A loop threonine, ringed by residues from both antibody chains, was the most distinctive feature of this site on a metallo-beta-lactamase domain-containing protein from Phytohabitans rumicis. The binder was an antibody Fv, with heavy (HC) and light (LC) chains each numbered sequentially. All structures and binding effects described here were inferred by computation, and none was observed experimentally.

Target sequence: MFDPSTGVLVAGDALRTTDGLTGPDPRYTNDMTQAAASVRRMAALDVRVILPGHGAPLTTGTAEALAKLAAHTDTTR

Starting design: VH: EVQLQQSGAEVVRSGASVKLSCTASGFTLTKYLIHWVKQRPEKGLEWIGWILPGRATQYVPKFQGKATMTADTSSNTAYLQLSSLTSEDTAVYYCNAERLKKDRGMAYWGQGTLVTVSA VL: DIVMTQSQKFMSTSVGDRVSITCKASQNVYSYLAWYQQKPGQSPKLMIYSASKRFTGVPDRFTGSGSGTDFTLTISNMQSEDLADYFCQQYYSQYRTFGAGTKLELK

In silico complex, binder last:
Amino acid sequence: MFDPSTGVLVAGDALRTTDGLTGPDPRYTNDMTQAAASVRRMAALDVRVILPGHGAPLTTGTAEALAKLAAHTDTTR
Amino acid sequence: EVQLQQSGAEVVRSGASVKLSCTASGFTLTKYLIHWVKQRPEKGLEWIGWILPGRATQYVPKFQGKATMTADTSSNTAYLQLSSLTSEDTAVYYCNAERLKKDRGMAYWGQGTLVTVSA
Amino acid sequence: DIVMTQSQKFMSTSVGDRVSITCKASQNVYSYLAWYQQKPGQSPKLMIYSASKRFTGVPDRFTGSGSGTDFTLTISNMQSEDLADYFCQQYYSQYRTFGAGTKLELK
């Protein structure tokens, strides 16, 4: 989860960095609407480090990457 | 105030291992990315990786298996272990602390530890 | 790997001169670029981060500029204490990489 004292986000399966920052794998996710909502919540936090479930940690441009992902996954108003 | 004190110079035999220490004062190690950097006179600065104590590490592929970064939060100390030493490992090794909030960048450097690998 | 190229290994200069040190990234690193100063027998010192932001205590004669792949560190009114090695470093990718350095020398 998120540690506000350091800005470290332990995202687990909610985020992947294997090919840029992406949301959870649809094959292993029961509720993709809830997953998209989780991405939007994470994008509202002061995230300085992302520790994903799959792929390398992200330590720079984290807020920007999350905001881009949240905007990309928001296909409804 | 913010300081990193590294362990003293090492002379070690080829094939052996060495463990370097980096003790923080004036700040809590767990609030920083702790980097290790290798420097040889004609090879410049080589980034080895970072440790986020208790959370994660990242290594450049060429140092995976060669270098092991650990930390002891109770003593506010980071460690770099180098294994299977060869003459290519003779270098000065720096630890560094990067603030996660405010000014990013590798701002706080230890004084460096010279490792000399003998035949 | 993102290769950082500092094409000039040495630059001859004089006190009072304006000096520009260049650094080229092999890929877009946006503004995730830092500059370090290193004097003989000393640890590197962070001068510039985010391509153009001076670190605390760095004199305003040091200016970083550029984005993407082409970056410049400019020293206006060069002082004798500015004689050092200067390294650029990208921190965009998961692996940090440094340039080989540019040494400033007196003419």
């Amino acid at each position: 989860m998120f540690d506000p004292s350091t800005g470290v986000l332990v995202a687990g399966d909610a985020l992947r960095t294997t090919d840029g920052l992406t949301g959870p794998d649809p094959r292993y996710t029961n509720d993709m609407t809830q997953a998209a909502a989780s991405v939007r919540r994470m994008a509202a936090l002061d995230v300085r480090v992302i520790l994903p479930g799959h792929g390398a940690p992200l330590t720079t441009g984290t807020a920007e990457a999350l905001a881009k992902l949240a905007a990309h996954t928001d296909t409804t108003r | 105030e913010v300081q990193l004190q590294q362990s003293g110079a090492e002379v070690v035999r080829s094939g052996a291992s060495v463990k370097l220490s980096c003790t923080a004062s004036g700040f809590t190690l767990t609030k920083y990315l702790i980097h290790w950097v290798k420097q040889r006179p004609e090879k410049g600065l080589e980034w080895i990786g970072w440790i986020l104590p208790g959370r994660a590490t990242q290594y450049v592929p060429k140092f995976q298996g060669k270098a092991t970064m650990t930390a002891d939060t109770s003593s506010n100390t980071a460690y770099l272990q180098l294994s299977s030493l060869t003459s290519e490992d003779t270098a000065v090794y720096y630890c560094n602390a990067e603030r996660l909030k405010k000014d990013r960048g590798m701002a706080y450097w230890g004084q460096g530890t010279l490792v000399t690998v003998s035949a | 790997d993102i290769v950082m190229t500092q094409s000039q290994k040495f630059m001859s200069t004089s006190v009072g001169d304006r000096v520009s040190i260049t650094c080229k990234a092999s890929q877009n690193v946006y503004s995730y670029l830092a500059w370090y100063q290193q004097k003989p027998g000393q640890s590197p010192k962070l001068m510039i981060y985010s391509a153009s932001k001076r670190f605390t205590g760095v004199p305003d004669r040091f200016t970083g500029s550029g984005s993407g792949t082409d970056f410049t560190l400019t020293i206006s009114n060069m002082q004798s204490e500015d004689l050092a090695d200067y390294f650029c470093q990208q921190y965009y990718s998961q692996y940090r990489t440094f340039g080989a350095g540019t040494k400033l020398e007196l003419k």

Binder residues carry HC or LC, and unprefixed residues belong to the target. The threonine was Thr59, in a loop with Pro57, Thr60 and Gly61. The site also took in the loop from Pro4 to Thr6, Arg48, and strand residues including Val8 and Leu51. Each candidate was built on the working design, the best so far, and compared with it.

## Candidate 1: HC 104 and LC 32

HC Arg104Thr came with LC Tyr32Ser. The arginine, in CDR-H3, had hydrogen-bonded to the Thr59 backbone, while the CDR-L1 tyrosine had packed against Thr60 and Gly61 and hydrogen-bonded to the Gly61 backbone and Glu64. Predicted binding was reduced, and no reliable pose emerged. The shorter side chains probably could not reach these partners, though their effects were inseparable.

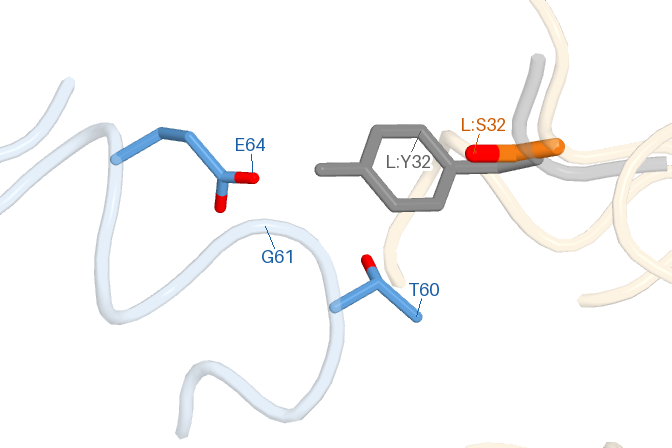
LC Tyr32Ser near Thr60, Gly61 and Glu64, with the old side chain gray, the new one orange and target residues blue. The close-ups each come from a single predicted structure, whose polar contacts are dashed; some don't hold up in repeat predictions, and the text doesn't count them.

## Candidate 2: HC 58 and LC 96

HC Gln58Tyr replaced a CDR-H2 residue that grazed Ala56 and Pro57, and LC Arg96Asp replaced a CDR-L3 hydrogen-bond partner of Thr59. The predicted effect was strongly negative, leaving the complex poorly defined. Charge reversal beside Thr59 was a plausible cause, but the added ring could also have contributed.

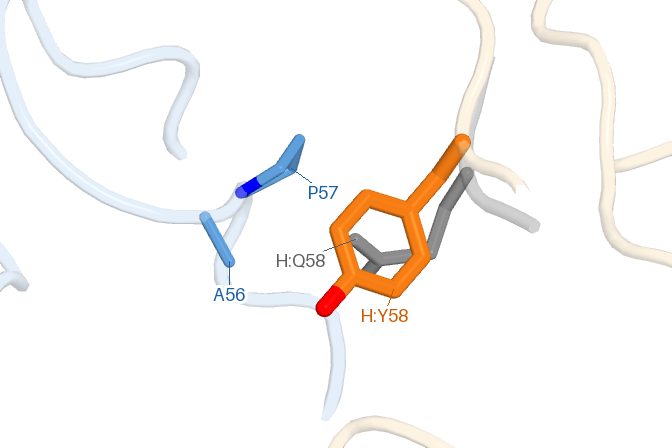
HC Gln58Tyr beside Ala56 and Pro57.

## Candidate 3: HC 100 and LC 92

HC Leu100Phe was paired with LC Tyr92Trp. The CDR-H3 leucine had rested against Thr6 and Val49, its backbone hydrogen-bonded to Arg48, whereas the CDR-L3 tyrosine only brushed Thr60. The pair was computed to be highly unfavorable. No dependable arrangement was found, perhaps because one or both larger side chains crowded the interface.

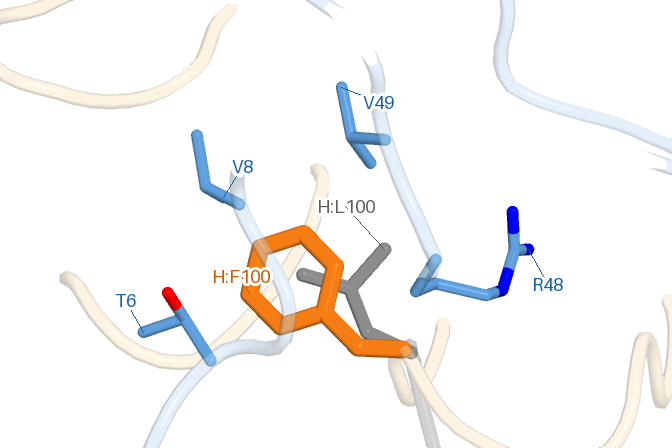
HC Leu100Phe among Thr6, Val8, Arg48 and Val49.

## Candidate 4: HC 33

HC Leu33Lys altered a CDR-H1 side chain lying against Thr59. Predicted binding was sharply reduced, and the Fv could not be placed with confidence. Burying a charge at a nonpolar contact likely carried a heavy desolvation cost.

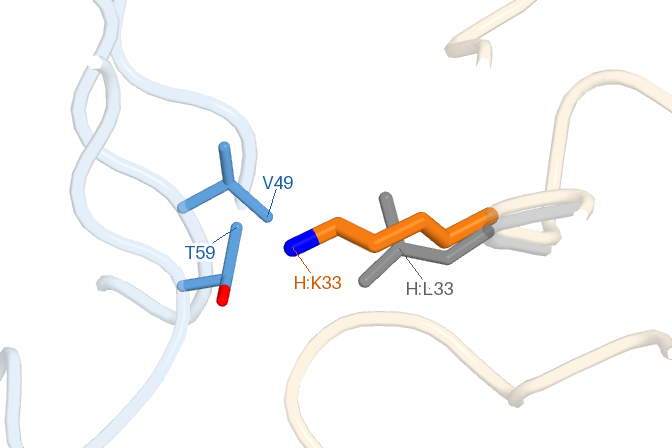
HC Leu33Lys near Val49 and Thr59, overlaid on the earlier design's pose.

## Candidate 5: HC 33 and HC 101

HC Leu33Trp changed the same Thr59 contact, alongside HC Lys101Ser in CDR-H3, where lysine had packed on Thr6 and hydrogen-bonded to the Pro4 backbone. The predicted effect was severely negative, with no trustworthy pose. Tryptophan may have been too bulky, serine too short, or both.

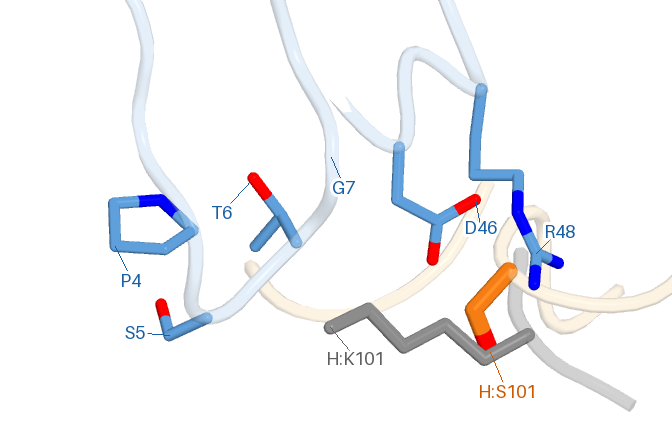
HC Lys101Ser near Pro4, Thr6 and Asp46, overlaid on the earlier design's pose.

## Candidate 6: HC 52 and LC 32

HC Leu52Phe enlarged a CDR-H2 contact with Val8, while LC Tyr32Asp removed the ring serving Thr60, Gly61 and Glu64. Predicted binding was greatly reduced, and the geometry became uncertain. A carboxylate near Glu64 could have been repulsive, although crowding at Val8 could not be excluded.

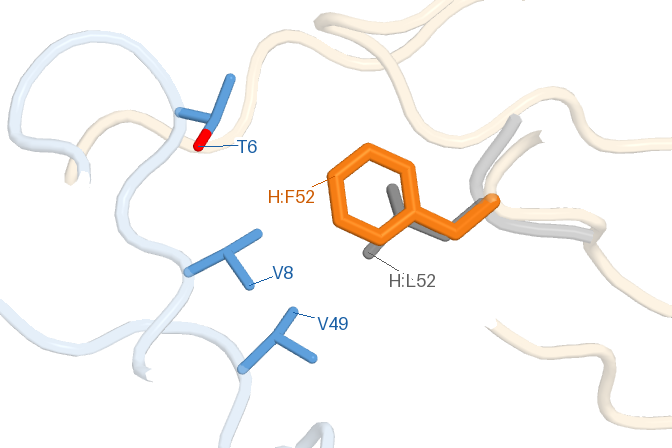
HC Leu52Phe near Thr6, Val8 and Val49.

## Candidate 7: LC 96

LC Arg96Pro replaced the arginine hydrogen-bonded to Thr59. The change was computed to be unfavorable. Proline made no lasting target contact, HC Arg104 also let go of Thr59, and HC Leu100 shifted from Val49 to Arg48. New links from HC Arg55 to Thr6 and HC Glu98 to Arg48 apparently did not compensate for the looser hold on Thr59.

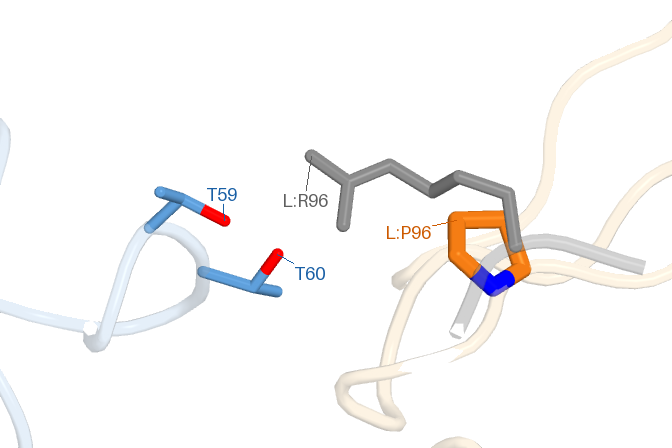
LC Arg96Pro beside Thr59 and Thr60.

## Candidate 8: HC 55 and HC 103

HC Arg55Tyr accompanied HC Asp103Tyr. The CDR-H2 arginine had formed a salt bridge with Asp3 and touched Val8, while the CDR-H3 aspartate had no consistent partner. Predicted binding was improved, and this became the working design.

HC Tyr55 spread across Val8, Val10 and Leu51. Arg48 gained packing from HC Tyr103 and HC Leu100 and a salt bridge from HC Glu98, and HC Lys101 reached Ser5. Contacts lapsed between HC Ala56 and Leu51, HC Leu100 and Val49, and HC Arg104 and Thr59. Covering the hydrophobic strands and enclosing Arg48 plausibly outweighed these losses and that of the Asp3 bridge, but neither tyrosine could be credited alone.

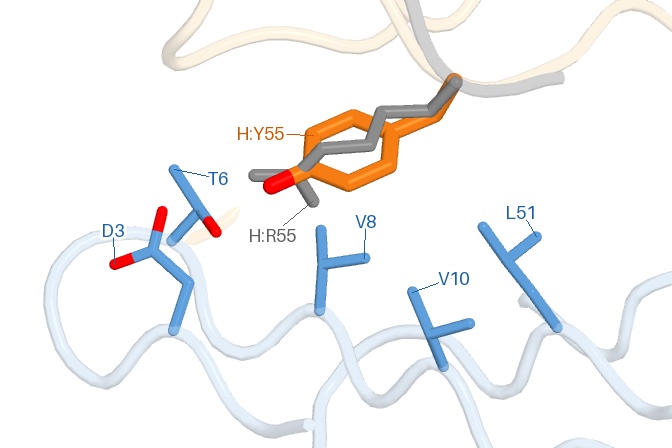
HC Arg55Tyr with Asp3, Val8, Val10 and Leu51.

## Candidate 9: LC 92

LC Tyr92Ser trimmed the ring that skimmed Thr60. The predicted effect was positive, and the serine was carried forward. It too made only glancing contact with Thr60, while HC Ala56 regained Leu51 and LC Tyr32 stopped packing on Gly61. These small shifts did not clearly explain the gain.

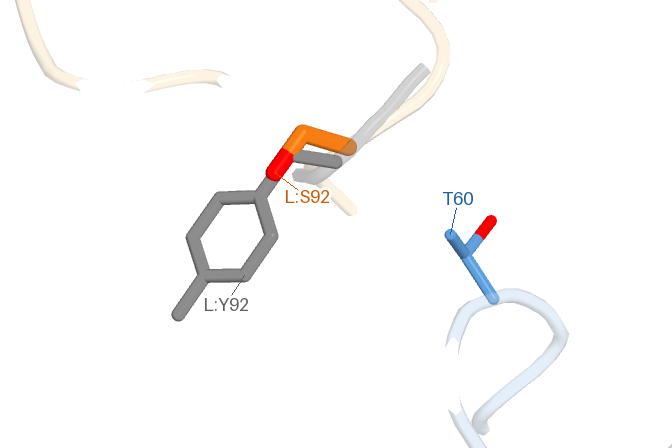
LC Tyr92Ser beside Thr60.

## Candidate 10: HC 55 and LC 96

HC Tyr55Arg removed the ring covering Val8, Val10 and Leu51, and LC Arg96Tyr exchanged the hydrogen-bond partner of Thr59. Together they were computed to be unfavorable. LC Tyr96 kept that bond, and HC Arg55 recovered the Asp3 salt bridge and touched Val8 but left Val10 and Leu51. This suggested that hydrophobic coverage mattered more than the ion pair, though the LC change confounded the comparison.

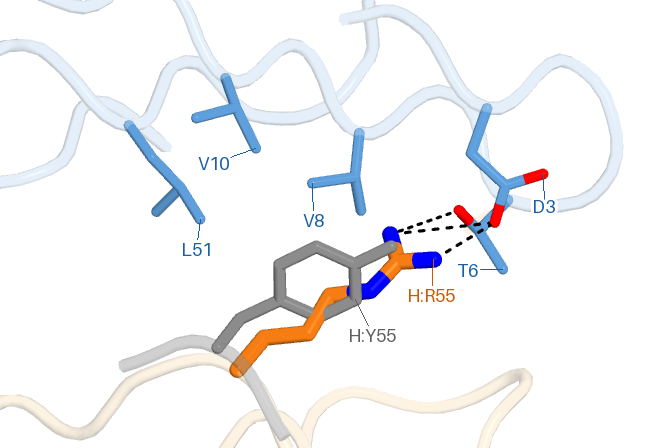
HC Tyr55Arg with Asp3, Val8, Val10 and Leu51.

## Candidate 11: LC 32

LC Tyr32Asn replaced the ring packed against Thr60. Predicted binding was greatly reduced. Asparagine still packed there, so the contacts alone did not account for the drop. A small amide may have substituted poorly for a broad aromatic face.

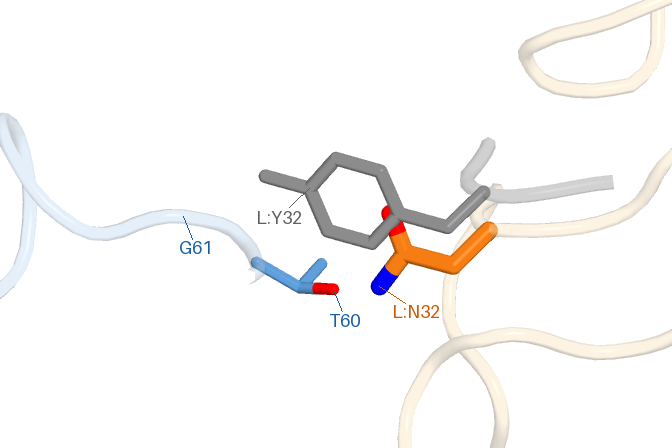
LC Tyr32Asn near Thr60 and Gly61.

## Candidate 12: LC 32 and LC 91

LC Tyr32Gln altered that Thr60 contact together with LC Tyr91Ile, at a CDR-L3 position whose backbone hydrogen-bonded to Thr60. The predicted effect was strongly negative. Isoleucine kept the bond and packed on Thr60, but glutamine merely grazed Thr60 and Gly61. HC Leu100 regained Val49 and HC Ala56 lost Leu51. The result fitted a need for the LC 32 ring without clearing the isoleucine.

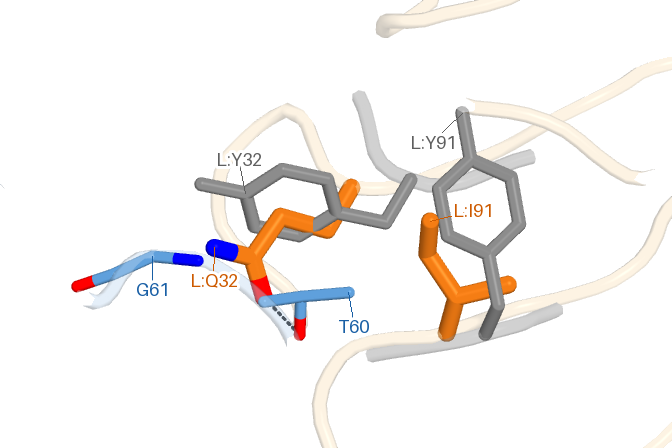
LC Tyr32Gln and LC Tyr91Ile near Thr60 and Gly61.

## Candidate 13: HC 31

HC Lys31Val replaced a CDR-H1 lysine that hydrogen-bonded to Ser5 in the working design. Predicted binding was reduced. Valine packed on Thr6 instead, probably too small a contact to make up for leaving Ser5.

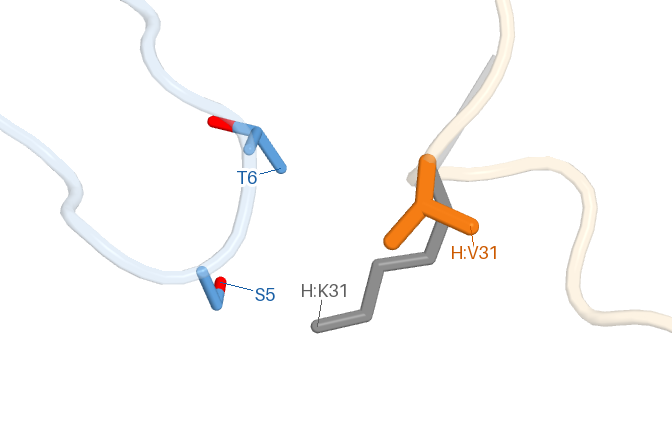
HC Lys31Val near Ser5 and Thr6.

## Candidate 14: HC 100

HC Leu100Ala truncated the side chain resting on Thr6. This was computed to be very unfavorable, and no convincing pose remained. A methyl group presumably left unfilled the space that leucine had occupied.

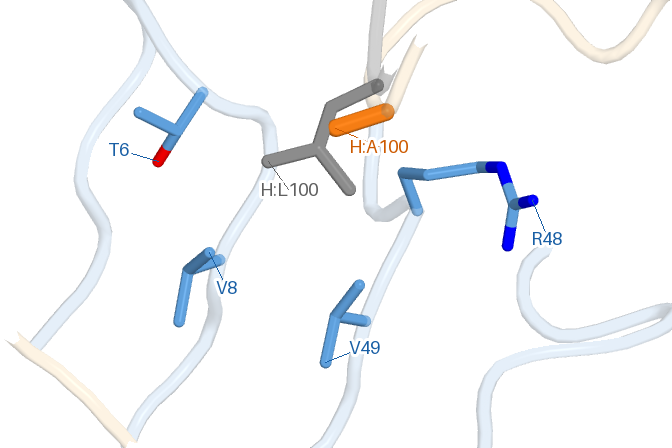
HC Leu100Ala among Thr6, Val8, Arg48 and Val49.

## Candidate 15: HC 29

HC Leu29Ile involved a CDR-H1 residue with no persistent target contact. Predicted binding was essentially unchanged, and the leucine was retained. Isoleucine also stayed clear of the target, as suited a conservative swap outside the interface, although HC Ala56 slipped off Leu51.

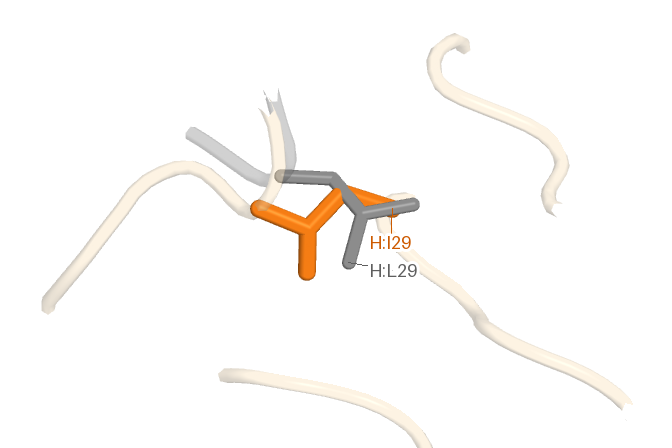
HC Leu29Ile, with no target residue close enough to be drawn.

## Candidate 16: HC 101

HC Lys101Arg replaced the lysine that packed on Ser5 and Thr6 and hydrogen-bonded to the Pro4 backbone. Predicted binding was improved, so the arginine joined the working design. It kept Pro4 and Thr6 and added packing, a salt bridge and a backbone hydrogen bond with Asp46, while its Ser5 contact and that of HC Ala56 with Leu51 disappeared. The longer reach and multiple donors of the guanidinium likely let it span both loops.

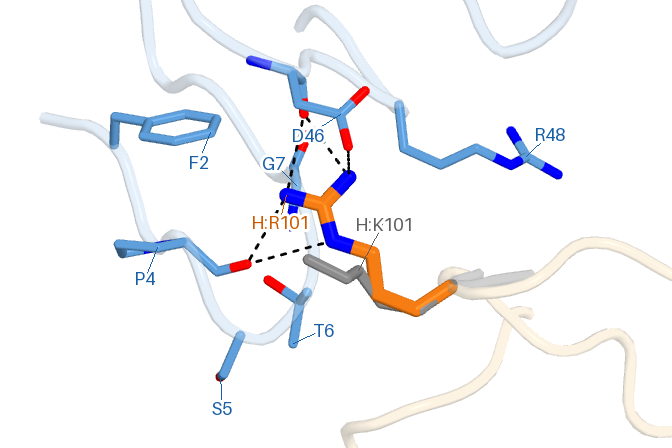
HC Lys101Arg with Pro4, Ser5, Thr6 and Asp46.

## Candidate 17: HC 101

HC Arg101Thr shortened the side chain engaging Pro4, Thr6 and Asp46. The predicted effect was large and negative. Only the Thr6 packing survived, supporting the inference that length and positive charge mattered here.

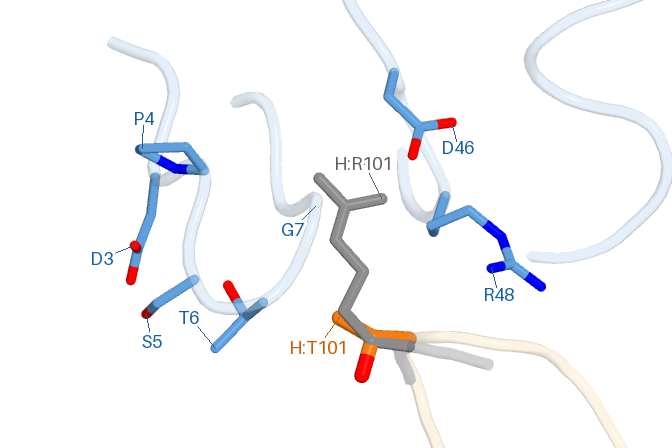
HC Arg101Thr with Pro4, Thr6 and Asp46.

## Candidate 18: HC 31

HC Lys31Tyr replaced the lysine hydrogen-bonded to Ser5. Predicted binding was about unchanged, and the lysine stayed. Tyrosine packed on both Ser5 and Thr6, and LC Gln94 picked up Ala56. This broader packing may have offset the lost bond where valine's could not.

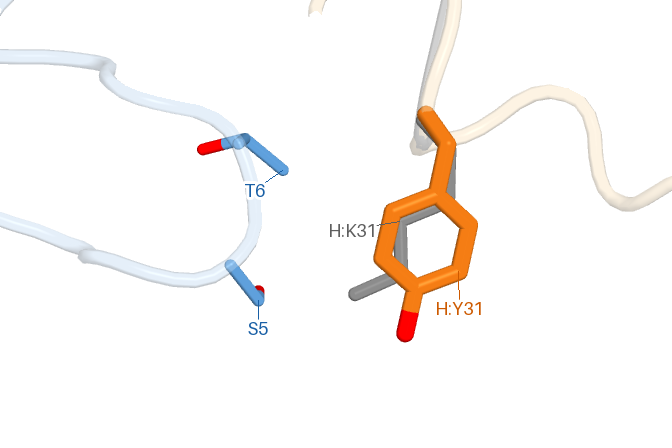
HC Lys31Tyr near Ser5 and Thr6.

## The final design

Candidate 16 was the best overall, carrying HC Arg55Tyr, HC Lys101Arg, HC Asp103Tyr and LC Tyr92Ser. Its predicted binding was greatly improved over the start, although the modelled interface was only moderately confident.

Final design: VH: EVQLQQSGAEVVRSGASVKLSCTASGFTLTKYLIHWVKQRPEKGLEWIGWILPGYATQYVPKFQGKATMTADTSSNTAYLQLSSLTSEDTAVYYCNAERLRKYRGMAYWGQGTLVTVSA VL: DIVMTQSQKFMSTSVGDRVSITCKASQNVYSYLAWYQQKPGQSPKLMIYSASKRFTGVPDRFTGSGSGTDFTLTISNMQSEDLADYFCQQYSSQYRTFGAGTKLELK

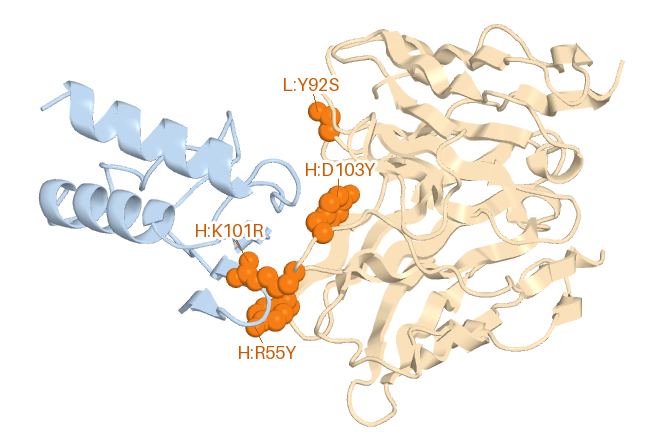
The final complex, with the target pale blue, the binder pale orange and side chains differing from the start as orange spheres.

## What the predictions favored

Around Thr59, the predictions favored nonpolar packing from HC Leu33 and HC Trp50, with a hydrogen bond from LC Arg96. At Thr60 they favored the ring of LC Tyr32, a backbone bond from LC 91 and a small neighbor at LC 92. The hydrophobic strands suited HC Leu52 and an aromatic at HC 55, while Arg48 was enclosed by HC Glu98, HC Leu100 and HC Tyr103, though the two new tyrosines were only introduced together. HC 101 did best with an arginine linking Pro4 to Asp46, and HC 31 accepted lysine or tyrosine beside Ser5.

The clearest things to avoid, by these predictions, were lysine at HC 33, short side chains at HC 100 and HC 101, a small polar residue at LC 32, proline at LC 96 and valine at HC 31. Larger aromatics at HC 33, HC 52, HC 100 and LC 92 were also suspect, but appeared only alongside other changes.